# A nanobody against a Persicobacter lipocalin-like protein

## The starting design

The starting design was a 122-residue nanobody (VHH) modelled against a lipocalin-like domain-containing protein from Persicobacter, possibly just one domain of it. Every structure and binding outcome here came from computational prediction, and none was measured.

Target sequence: MNPDGIWNYMEDFGYGKSFGTVEIKSANGIISGIFQLREESEGEAPFEVELKARGKIEDNHLKLQATDYKITKGDPEMDYQLDSWDGQIINDQLIVGEAEDAQGVLGIFTFKREKA

Starting binder: QVQLVESGGGLVQAGGSLRLSCAASGSTFNIYAMGWYRQAPGKQRELVAVITSYGMIVYADSVEGRSTISSDNAKNTVYLQLSSLKPEDTAVYYCNALQRKTDEYREYKRYWGQGTQVTVSS

Co-folded model of the target and the binder:
């Protein structure tokens, strides 16, 4: 399957959620992604973040590691913890898996194709 | 500690239906995901369906259109309605829950039920 394109992102990490879009591009077996996310957590102000990530597909899993972030709305001095993703490719419209940040916070996420 | 108790498994003819239930009890605050996995003899455990506290619902392709996951959050219970059952659906079905600690890094808890056998005869 070809993961390229724009995906809708949702994540539930227990005390909060994250949602937005991910644009995936692949070249030479390397996958890159740009996440545009809004994060809403109990007891905290919402913020928006852009994440850049790189990774690969291995054994029907999409594995991504965030390499950079930028707070696009909210406190620009926020210390955002970079994520890693391990998603099972269910089909060409759906990827489901677990995300983990550098603090070890675990979330359940989905990528769903934005439009057919 | 959280205990997961499955019910609703059994023997059913092909084309039949079953409703599986999983109730969580004990220290159930901050359970944010519950779902169902299954394992047939000699195979790896597979996702069947998962539902989260913010309403994300996922189905494996093999059960898409033949199953419905739902929850009763007041009872910390998740249900899996299986329909149009096929012999290849024969497996032990396990309830799974994820719980996040409120005040510590790098800690989540994953719980599994004991499993409930579903057997689909041809």
């Amino acid at each position: 399957m070809n993961p390229d394109g724009i995906w809708n992102y949702m994540e539930d990490f227990g005390y909060g959620k994250s949602f937005g879009t991910v644009e995936i591009k692949s070249a030479n077996g390397i996958i890159s992604g740009i996440f545009q996310l809004r994060e809403e957590s109990e007891g905290e102000a919402p913020f928006e973040v852009e994440l850049k990530a790189r990774g690969k597909i291995e054994d029907n899993h999409l594995k991504l590691q965030a390499t950079d972030y930028k707070i696009t709305k909210g406190d620009p001095e926020m210390d955002y913890q970079l994520d890693s993703w391990d998603g099972q490719i269910i089909n060409d419209q759906l990827i489901v898996g677990e995300a983990e940040d550098a603090q070890g916070v675990l979330g359940i996420f989905t990528f769903k194709r934005e439009k057919a | 500690q959280v205990q997961l108790v499955e019910s609703g498994g059994g023997l059913v003819q092909a084309g039949g239906s079953l409703r599986l239930s999983c109730a969580a009890s004990g220290s159930t605050f901050n359970i944010y995901a519950m779902g169902w996995y299954r394992q047939a003899p000699g195979k790896q455990r597979e996702l069947v369906a998962v539902i989260t506290s913010y309403g994300m619902i996922v189905y494996a392709d093999s059960v898409e259109g033949r199953s419905t996951i739902s929850s009763d959050n007041a009872k910390n219970t998740v249900y899996l309605q299986l329909s149009s059952l096929k012999p290849e659906d024969t497996a032990v079905y396990y309830c799974n829950a994820l719980q996040r600690k409120t005040d510590e890094y790098r800690e989540y808890k994953r719980y599994w039920g004991q499993g409930t056998q579903v057997t689909v005869s041809s």

Residues are numbered sequentially along each chain, not by an antibody scheme.

The binder lay across a set of target strands and the loop from Phe13 to Tyr15. In CDR1, Tyr32 rested against target Phe13 and Gly14 and hydrogen-bonded to the backbone of target Leu106. In CDR2, Thr52 and the Tyr54 backbone bonded to target Asp12, while Met56 covered target Met10, Glu11 and Ile108. Binder Val58 and framework Asp61 met target Val96 and Ile90, respectively. From CDR3, Leu98 touched target Ile108, Arg100 target Tyr15, and Tyr108 target Leu106, and Arg110 formed a salt bridge with target Glu98.

Each variant was built on the best design so far and compared with it. All swaps were in the binder.

## The target's Phe13 loop and Leu106 strand

With Tyr32→Lys and Arg100→Lys, the binder appeared in prediction to bind much less tightly. No reliable pose emerged, so the new contacts were unknown. Lysine at 32 gave up both the ring beside target Phe13 and the hydroxyl suited to the target Leu106 backbone. That seemed a bigger loss than exchanging one positive side chain for another beside target Tyr15, but the swaps were not tested apart.

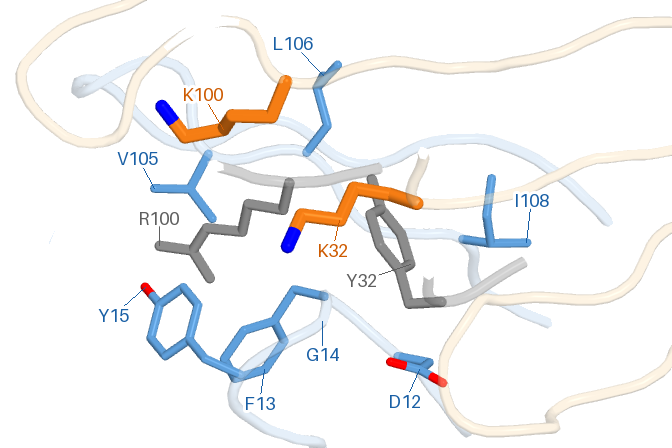
Tyr32→Lys and Arg100→Lys near target Phe13, Gly14, Tyr15 and Leu106, with old side chains in gray, new ones in orange and target residues in blue. Here and below, any dashes link polar atoms that lie close in one sampled model; the text counts only contacts that most of the models share.

With Leu98→Trp and Tyr108→Phe, the modelled binder held the target far less firmly. It could not be placed with confidence. Binder Leu98 had sat against target Ile108, where tryptophan may have been too bulky. Phenylalanine kept the ring that had met target Leu106 but dropped its hydroxyl, which could also have mattered.

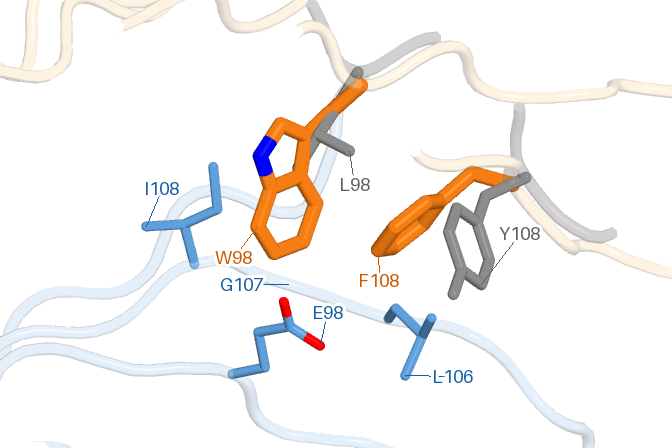
Leu98→Trp and Tyr108→Phe near target Glu98, Leu106 and Ile108.

With Tyr54→Asn and Tyr105→Leu, the binder was expected to bind about as before. Asparagine kept the backbone hydrogen bond to target Asp12 and added another bond to it, but lost tyrosine's contact with target Gly16. The gain and loss may have cancelled. Neither residue at binder position 105 engaged the target consistently, and the swaps were not kept.

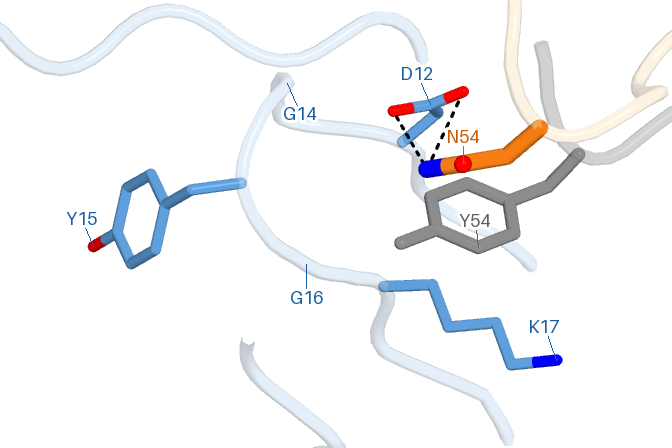
Tyr54→Asn beside target Asp12, Gly16 and Lys17.

With Tyr105→Gly and Tyr108→Leu in place, the prediction was for worse binding. The pose became uncertain. Leucine removed the aromatic ring beside target Leu106, while glycine may have loosened CDR3 at a position with no lasting contact of its own. Either could have been responsible.

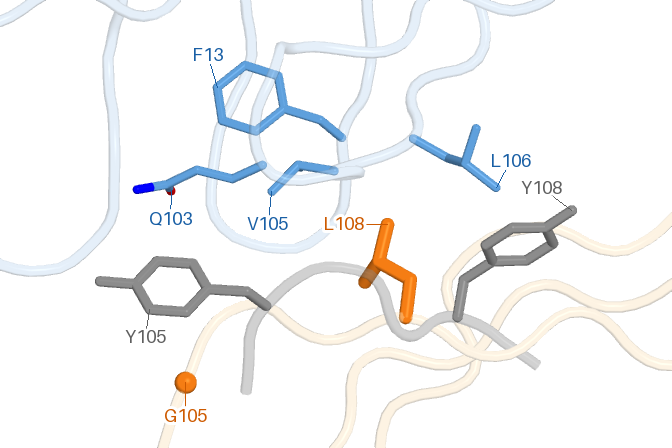
Tyr105→Gly and Tyr108→Leu near target Phe13, Val105 and Leu106.

With Arg100→Leu and Arg110→Lys, the binder was predicted to bind more tightly. Leucine reached target Gly14 as well as Tyr15, and lysine preserved the salt bridge to target Glu98. A compact nonpolar side chain plausibly suited the exposed glycine and neighboring ring better than arginine did, though neither swap was isolated. Both were carried forward in the new best design so far.

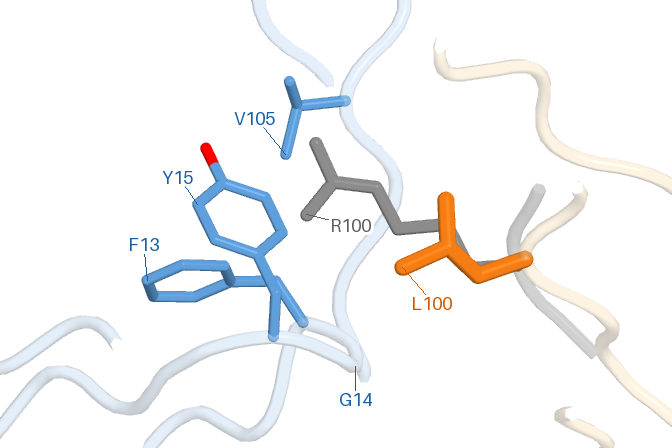
Arg100→Leu beside target Phe13, Gly14 and Tyr15.

## CDR1, CDR2 and the surface around target Asp12

With Tyr54→Asp and Leu100→Ile, the computed hold on the target was much weaker. Aspartate put a negative charge close to target Asp12, where tyrosine had made a backbone hydrogen bond. Isoleucine still touched target Gly14 but no longer Tyr15. The pose shifted, and binder Met56, Leu98 and Arg106 lost contacts with target Thr110, Leu106 and Tyr15, respectively. Since the similarly sized asparagine had been tolerated at 54, charge repulsion was a likely contributor.

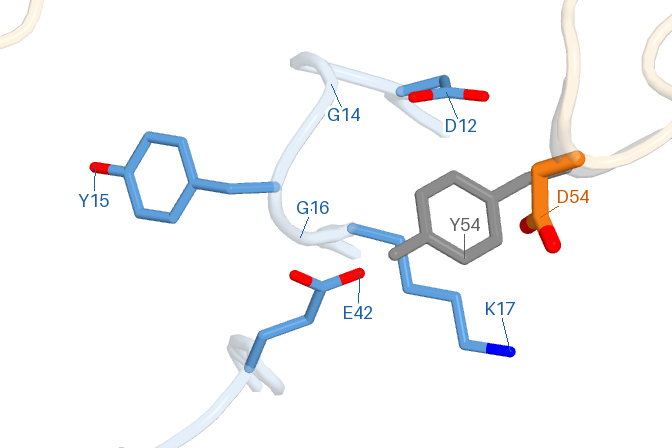
Tyr54→Asp near target Asp12, Gly16 and Glu42.

With Ala33→Trp and Tyr59→Leu, the binder was expected to bind far less avidly. Tryptophan made fuller contact with target Ile108, which alanine had only grazed, and leucine lost tyrosine's faint contact with target Ile90 and Leu94. Meanwhile binder Thr52 came off target Ile108, Met56 came off target Glu11, and Asp61 lost a hydrogen bond to target Asn91. The large ring may have gained its contact by displacing its neighbors.

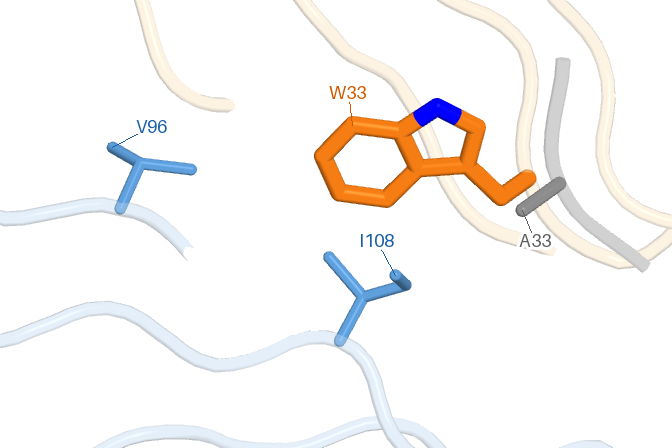
Ala33→Trp near target Val96 and Ile108.

With Tyr32→Leu and Tyr59→Ile in place, predicted binding was much worse. No dependable pose was found. Leucine could offer target Phe13 a nonpolar surface, but had no hydroxyl for the target Leu106 backbone. Binder Tyr59 had only brushed the target, which pointed toward position 32, although the earlier variant that replaced Tyr59 had also fared badly.

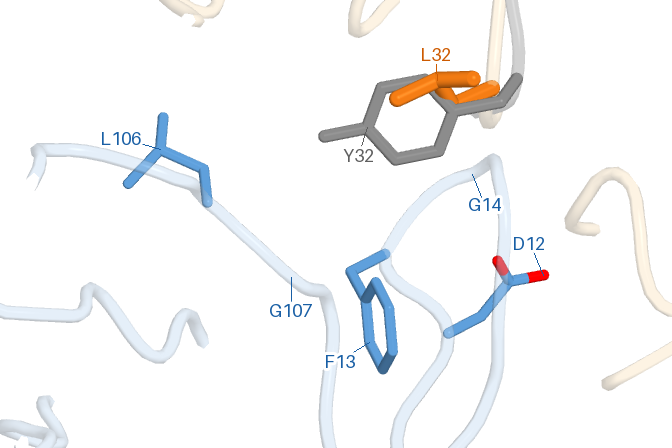
Tyr32→Leu beside target Phe13, Gly14 and Leu106.

With Thr52→Val and Tyr54→Ile, the binder appeared in the model to bind far less tightly. Its placement was unresolved. Valine has nearly the shape of threonine but lacks the hydroxyl that could bond to target Asp12, and isoleucine added another nonpolar group there. Together they may have covered a carboxylate without satisfying it.

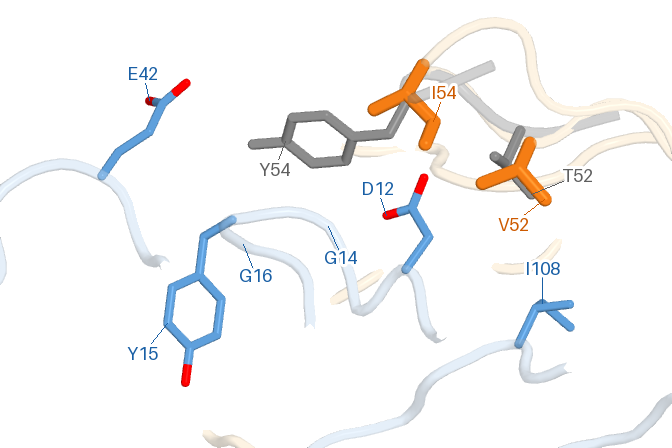
Thr52→Val and Tyr54→Ile near target Asp12, Gly16 and Ile108, with the variant laid onto the earlier design's pose.

## Contacts from target Met10 across to Glu98

With Thr102→Pro and Lys110→Arg, the binder was predicted to hold the target less firmly. Arginine kept the salt bridge to target Glu98, and binder position 102 stayed clear of the target. Farther away, binder Asp61 lost its hydrogen bond and packing with target Asn91. The contacts at the swapped positions did not explain the decline. Proline may have constrained CDR3, or lysine may have been the better fit at 110.

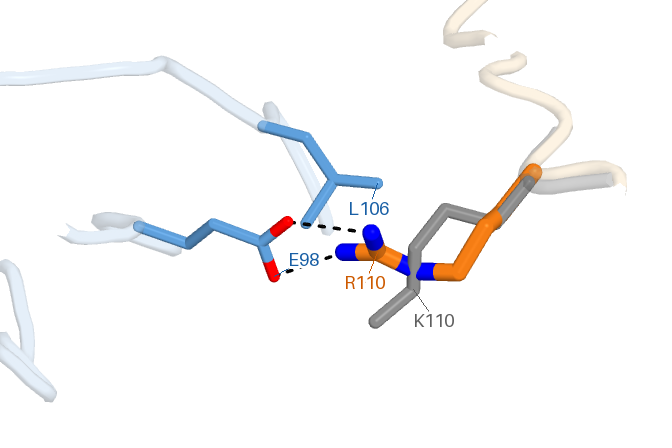
Lys110→Arg beside target Glu98 and Leu106.

With Thr52→Asn and Ser53→Arg, the binder was expected to bind much less avidly. The model gave no trustworthy pose. Asparagine can donate a hydrogen bond, but lacks the threonine methyl group suited to target Ile108. Binder Ser53 had lightly touched target Asp12, and arginine may have been too long there despite its complementary charge.

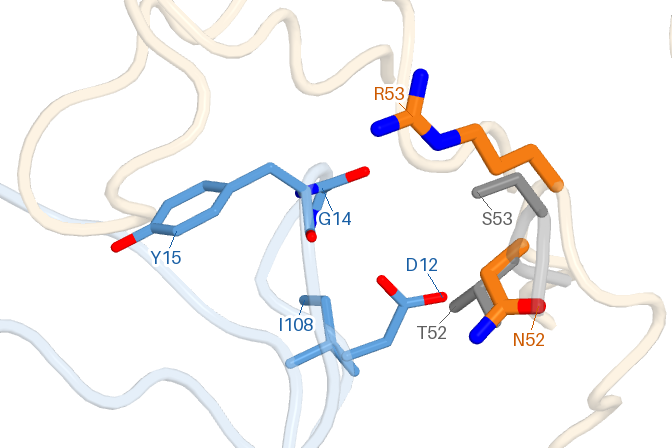
Thr52→Asn and Ser53→Arg near target Asp12, Tyr15 and Ile108, with the variant superposed on the earlier design's pose.

With Met56→Tyr and Arg106→Phe in place, the computed binding was far worse. The binder found no convincing position. Its flexible Met56 had spread over target Met10, Glu11, Ile108 and Thr110, a surface that a rigid ring might not follow. Phenylalanine, for its part, could not reproduce the hydrogen bond from binder Arg106 to target Tyr15.

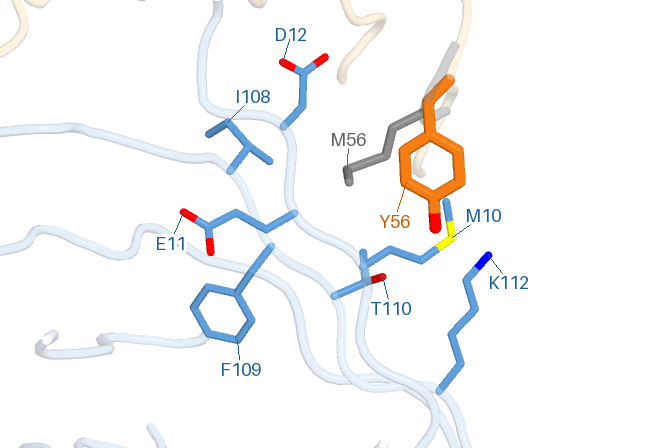
Met56→Tyr near target Met10, Glu11, Ile108 and Thr110, with the variant laid onto the earlier design's pose.

With Met56→Thr and Arg106→Val, the binder was predicted to bind much less tightly. Threonine kept only glancing contact with target Met10 and Thr110, and valine lost arginine's hold on target Tyr15. Both seemed too short. Taken with the preceding variant, this suggested a need for long, flexible side chains at one or both positions.

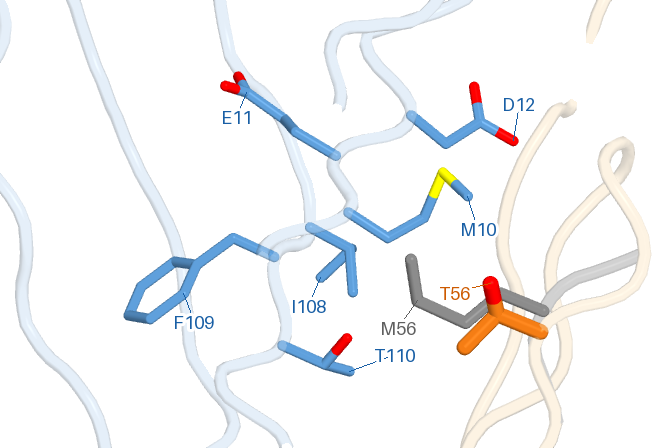
Met56→Thr beside target Met10, Glu11, Ile108 and Thr110.

With Tyr32→Arg and Arg106→Lys, the modelled binder held the target far less firmly. Again the pose was unreliable. Lysine kept the charge at binder position 106, though not the flat guanidinium group that could lie against target Tyr15. Arginine at 32 could donate hydrogen bonds, but probably could not match tyrosine's fit between target Phe13 and Leu106. Every replacement of Tyr32 had now accompanied a large predicted loss, always alongside another swap.

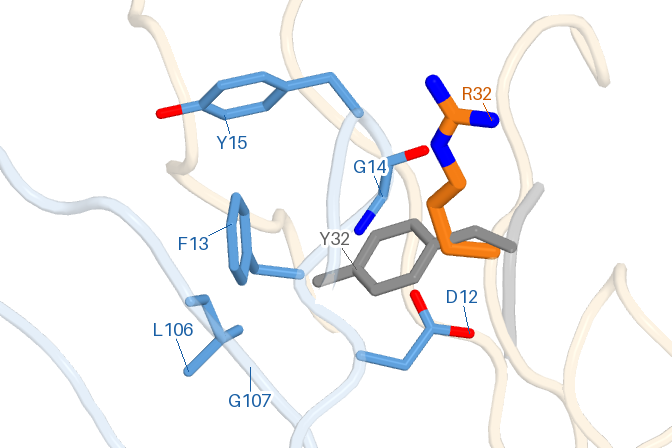
Tyr32→Arg near target Phe13, Gly14 and Leu106, with the variant superposed on the earlier design's pose.

## The CDR3 loop and the start of CDR2

With Asp103→Tyr and Tyr108→Ser, the binder was expected to bind more avidly. Aspartate had made no lasting contact, whereas the new tyrosine lay against target Tyr15 and Glu42 and removed a negative charge from an acidic neighborhood. Serine gave up a hydrogen bond that binder Tyr108 had by then formed with the target Phe13 backbone. It still touched target Val105 and Leu106, however, and gained a main-chain bond with target Gly104 and a bond to the target Leu106 backbone.

Elsewhere, binder Val50 reached target Ile108, while binder Arg106 lost its hydrogen bond to target Tyr15. The small serine may have let CDR3 settle closer to the strand, which would make backbone bonding at 108 more useful than a ring. The credit could not be divided, and both swaps were carried forward in the new best design so far.

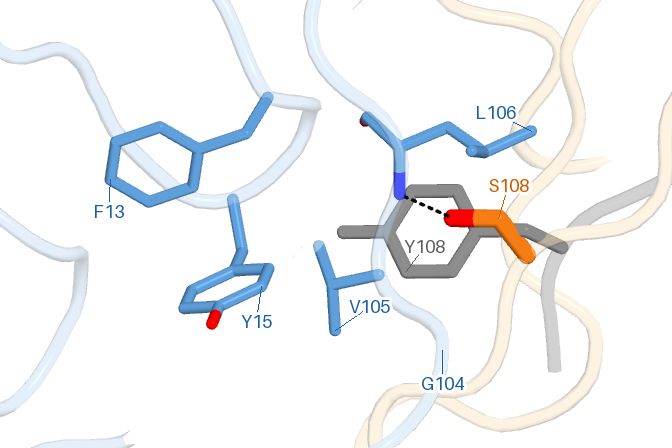
Tyr108→Ser beside target Phe13, Gly104, Val105 and Leu106.

With Lys101→Arg and Thr102→Ser in place, predicted binding was about the same. Neither position engaged the target before or after, which probably explained why these conservative swaps were tolerated. Binder Lys110 gained packing against target Glu98, and binder Leu100 lost contact with target Gly14. The swaps were not retained.

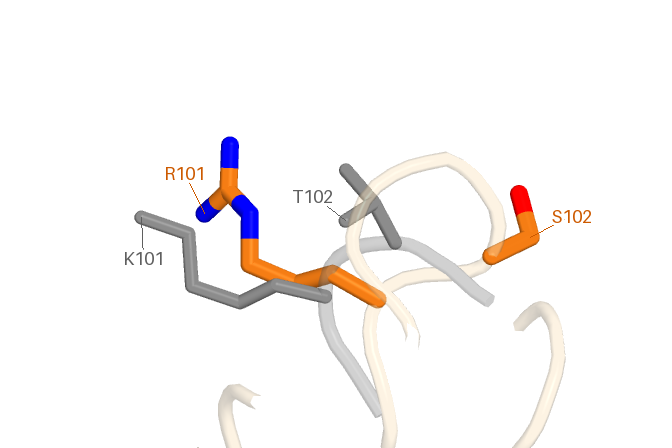
Lys101→Arg and Thr102→Ser, with no target residue close enough to be drawn.

With Thr52→Tyr and Tyr103→Phe, the binder appeared in prediction to bind far less tightly. No credible pose remained. Tyrosine was probably too large for the space threonine had occupied between target Asp12 and Ile108. Phenylalanine kept the ring that had met target Tyr15 and Glu42, so it seemed the milder swap, though its missing hydroxyl could not be ruled out as a cause.

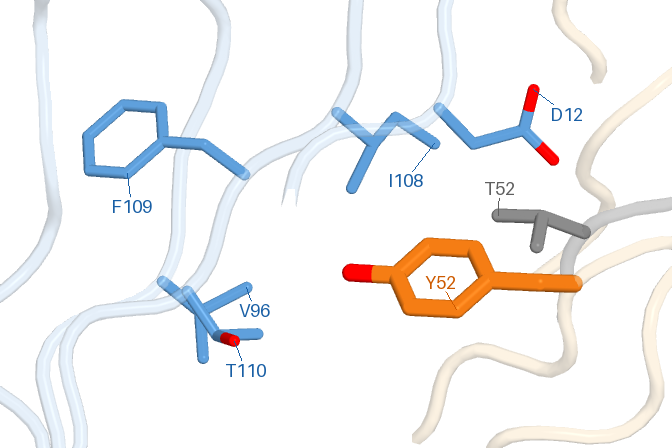
Thr52→Tyr near target Asp12, Val96, Ile108 and Thr110.

## The assembled interface

The best design overall carried Arg100→Leu, Asp103→Tyr, Tyr108→Ser and Arg110→Lys, all in CDR3. It was predicted to bind far better than the start, with a confidently modelled interface.

Final binder: QVQLVESGGGLVQAGGSLRLSCAASGSTFNIYAMGWYRQAPGKQRELVAVITSYGMIVYADSVEGRSTISSDNAKNTVYLQLSSLKPEDTAVYYCNALQLKTYEYRESKKYWGQGTQVTVSS

In this model, binder Thr52, Ser53 and Tyr54 all hydrogen-bonded to target Asp12. Binder Tyr54 also bonded to target Glu42, and binder Arg106 formed a salt bridge with target Glu44. In the framework, Leu47 and Asp61 bonded to target Gln88 and Asn91, respectively.

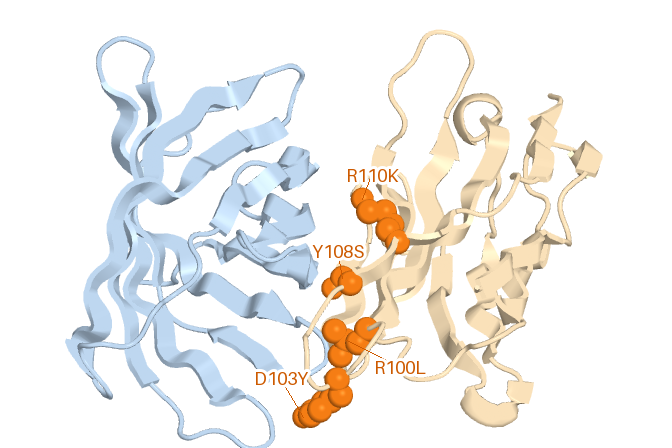
The whole final complex, with the target in pale blue, the binder in pale orange and the side chains that differ from the start as orange spheres.

## What the predictions favored

The swaps came in pairs, so preferences at single positions remained inferences. Around target Asp12, the predictions favored neutral hydrogen-bonding residues: threonine at binder position 52, serine at 53, and tyrosine or asparagine at 54. The target's Phe13 to Tyr15 loop was best met by binder Tyr32, Leu100 and Tyr103, with Arg106 reaching past target Tyr15 to Glu44.

Over the target strands around Ile108, the predictions favored moderate nonpolar side chains, namely binder Val50, Met56 and Leu98. Along target Gly104 to Leu106, they favored a small serine at binder position 108 that could bond to the backbone. Target Glu98 was paired with a positive charge at binder position 110, lysine in the best design.

The changes to avoid were a negative charge or purely nonpolar side chains beside target Asp12, bulky rings at binder positions 33, 52, 56 or 98, shortened side chains at 56 and 106, and replacement of Tyr32. Binder positions 101, 102 and 105 tolerated modest swaps, but variants with proline or glycine in that stretch were predicted to bind less well.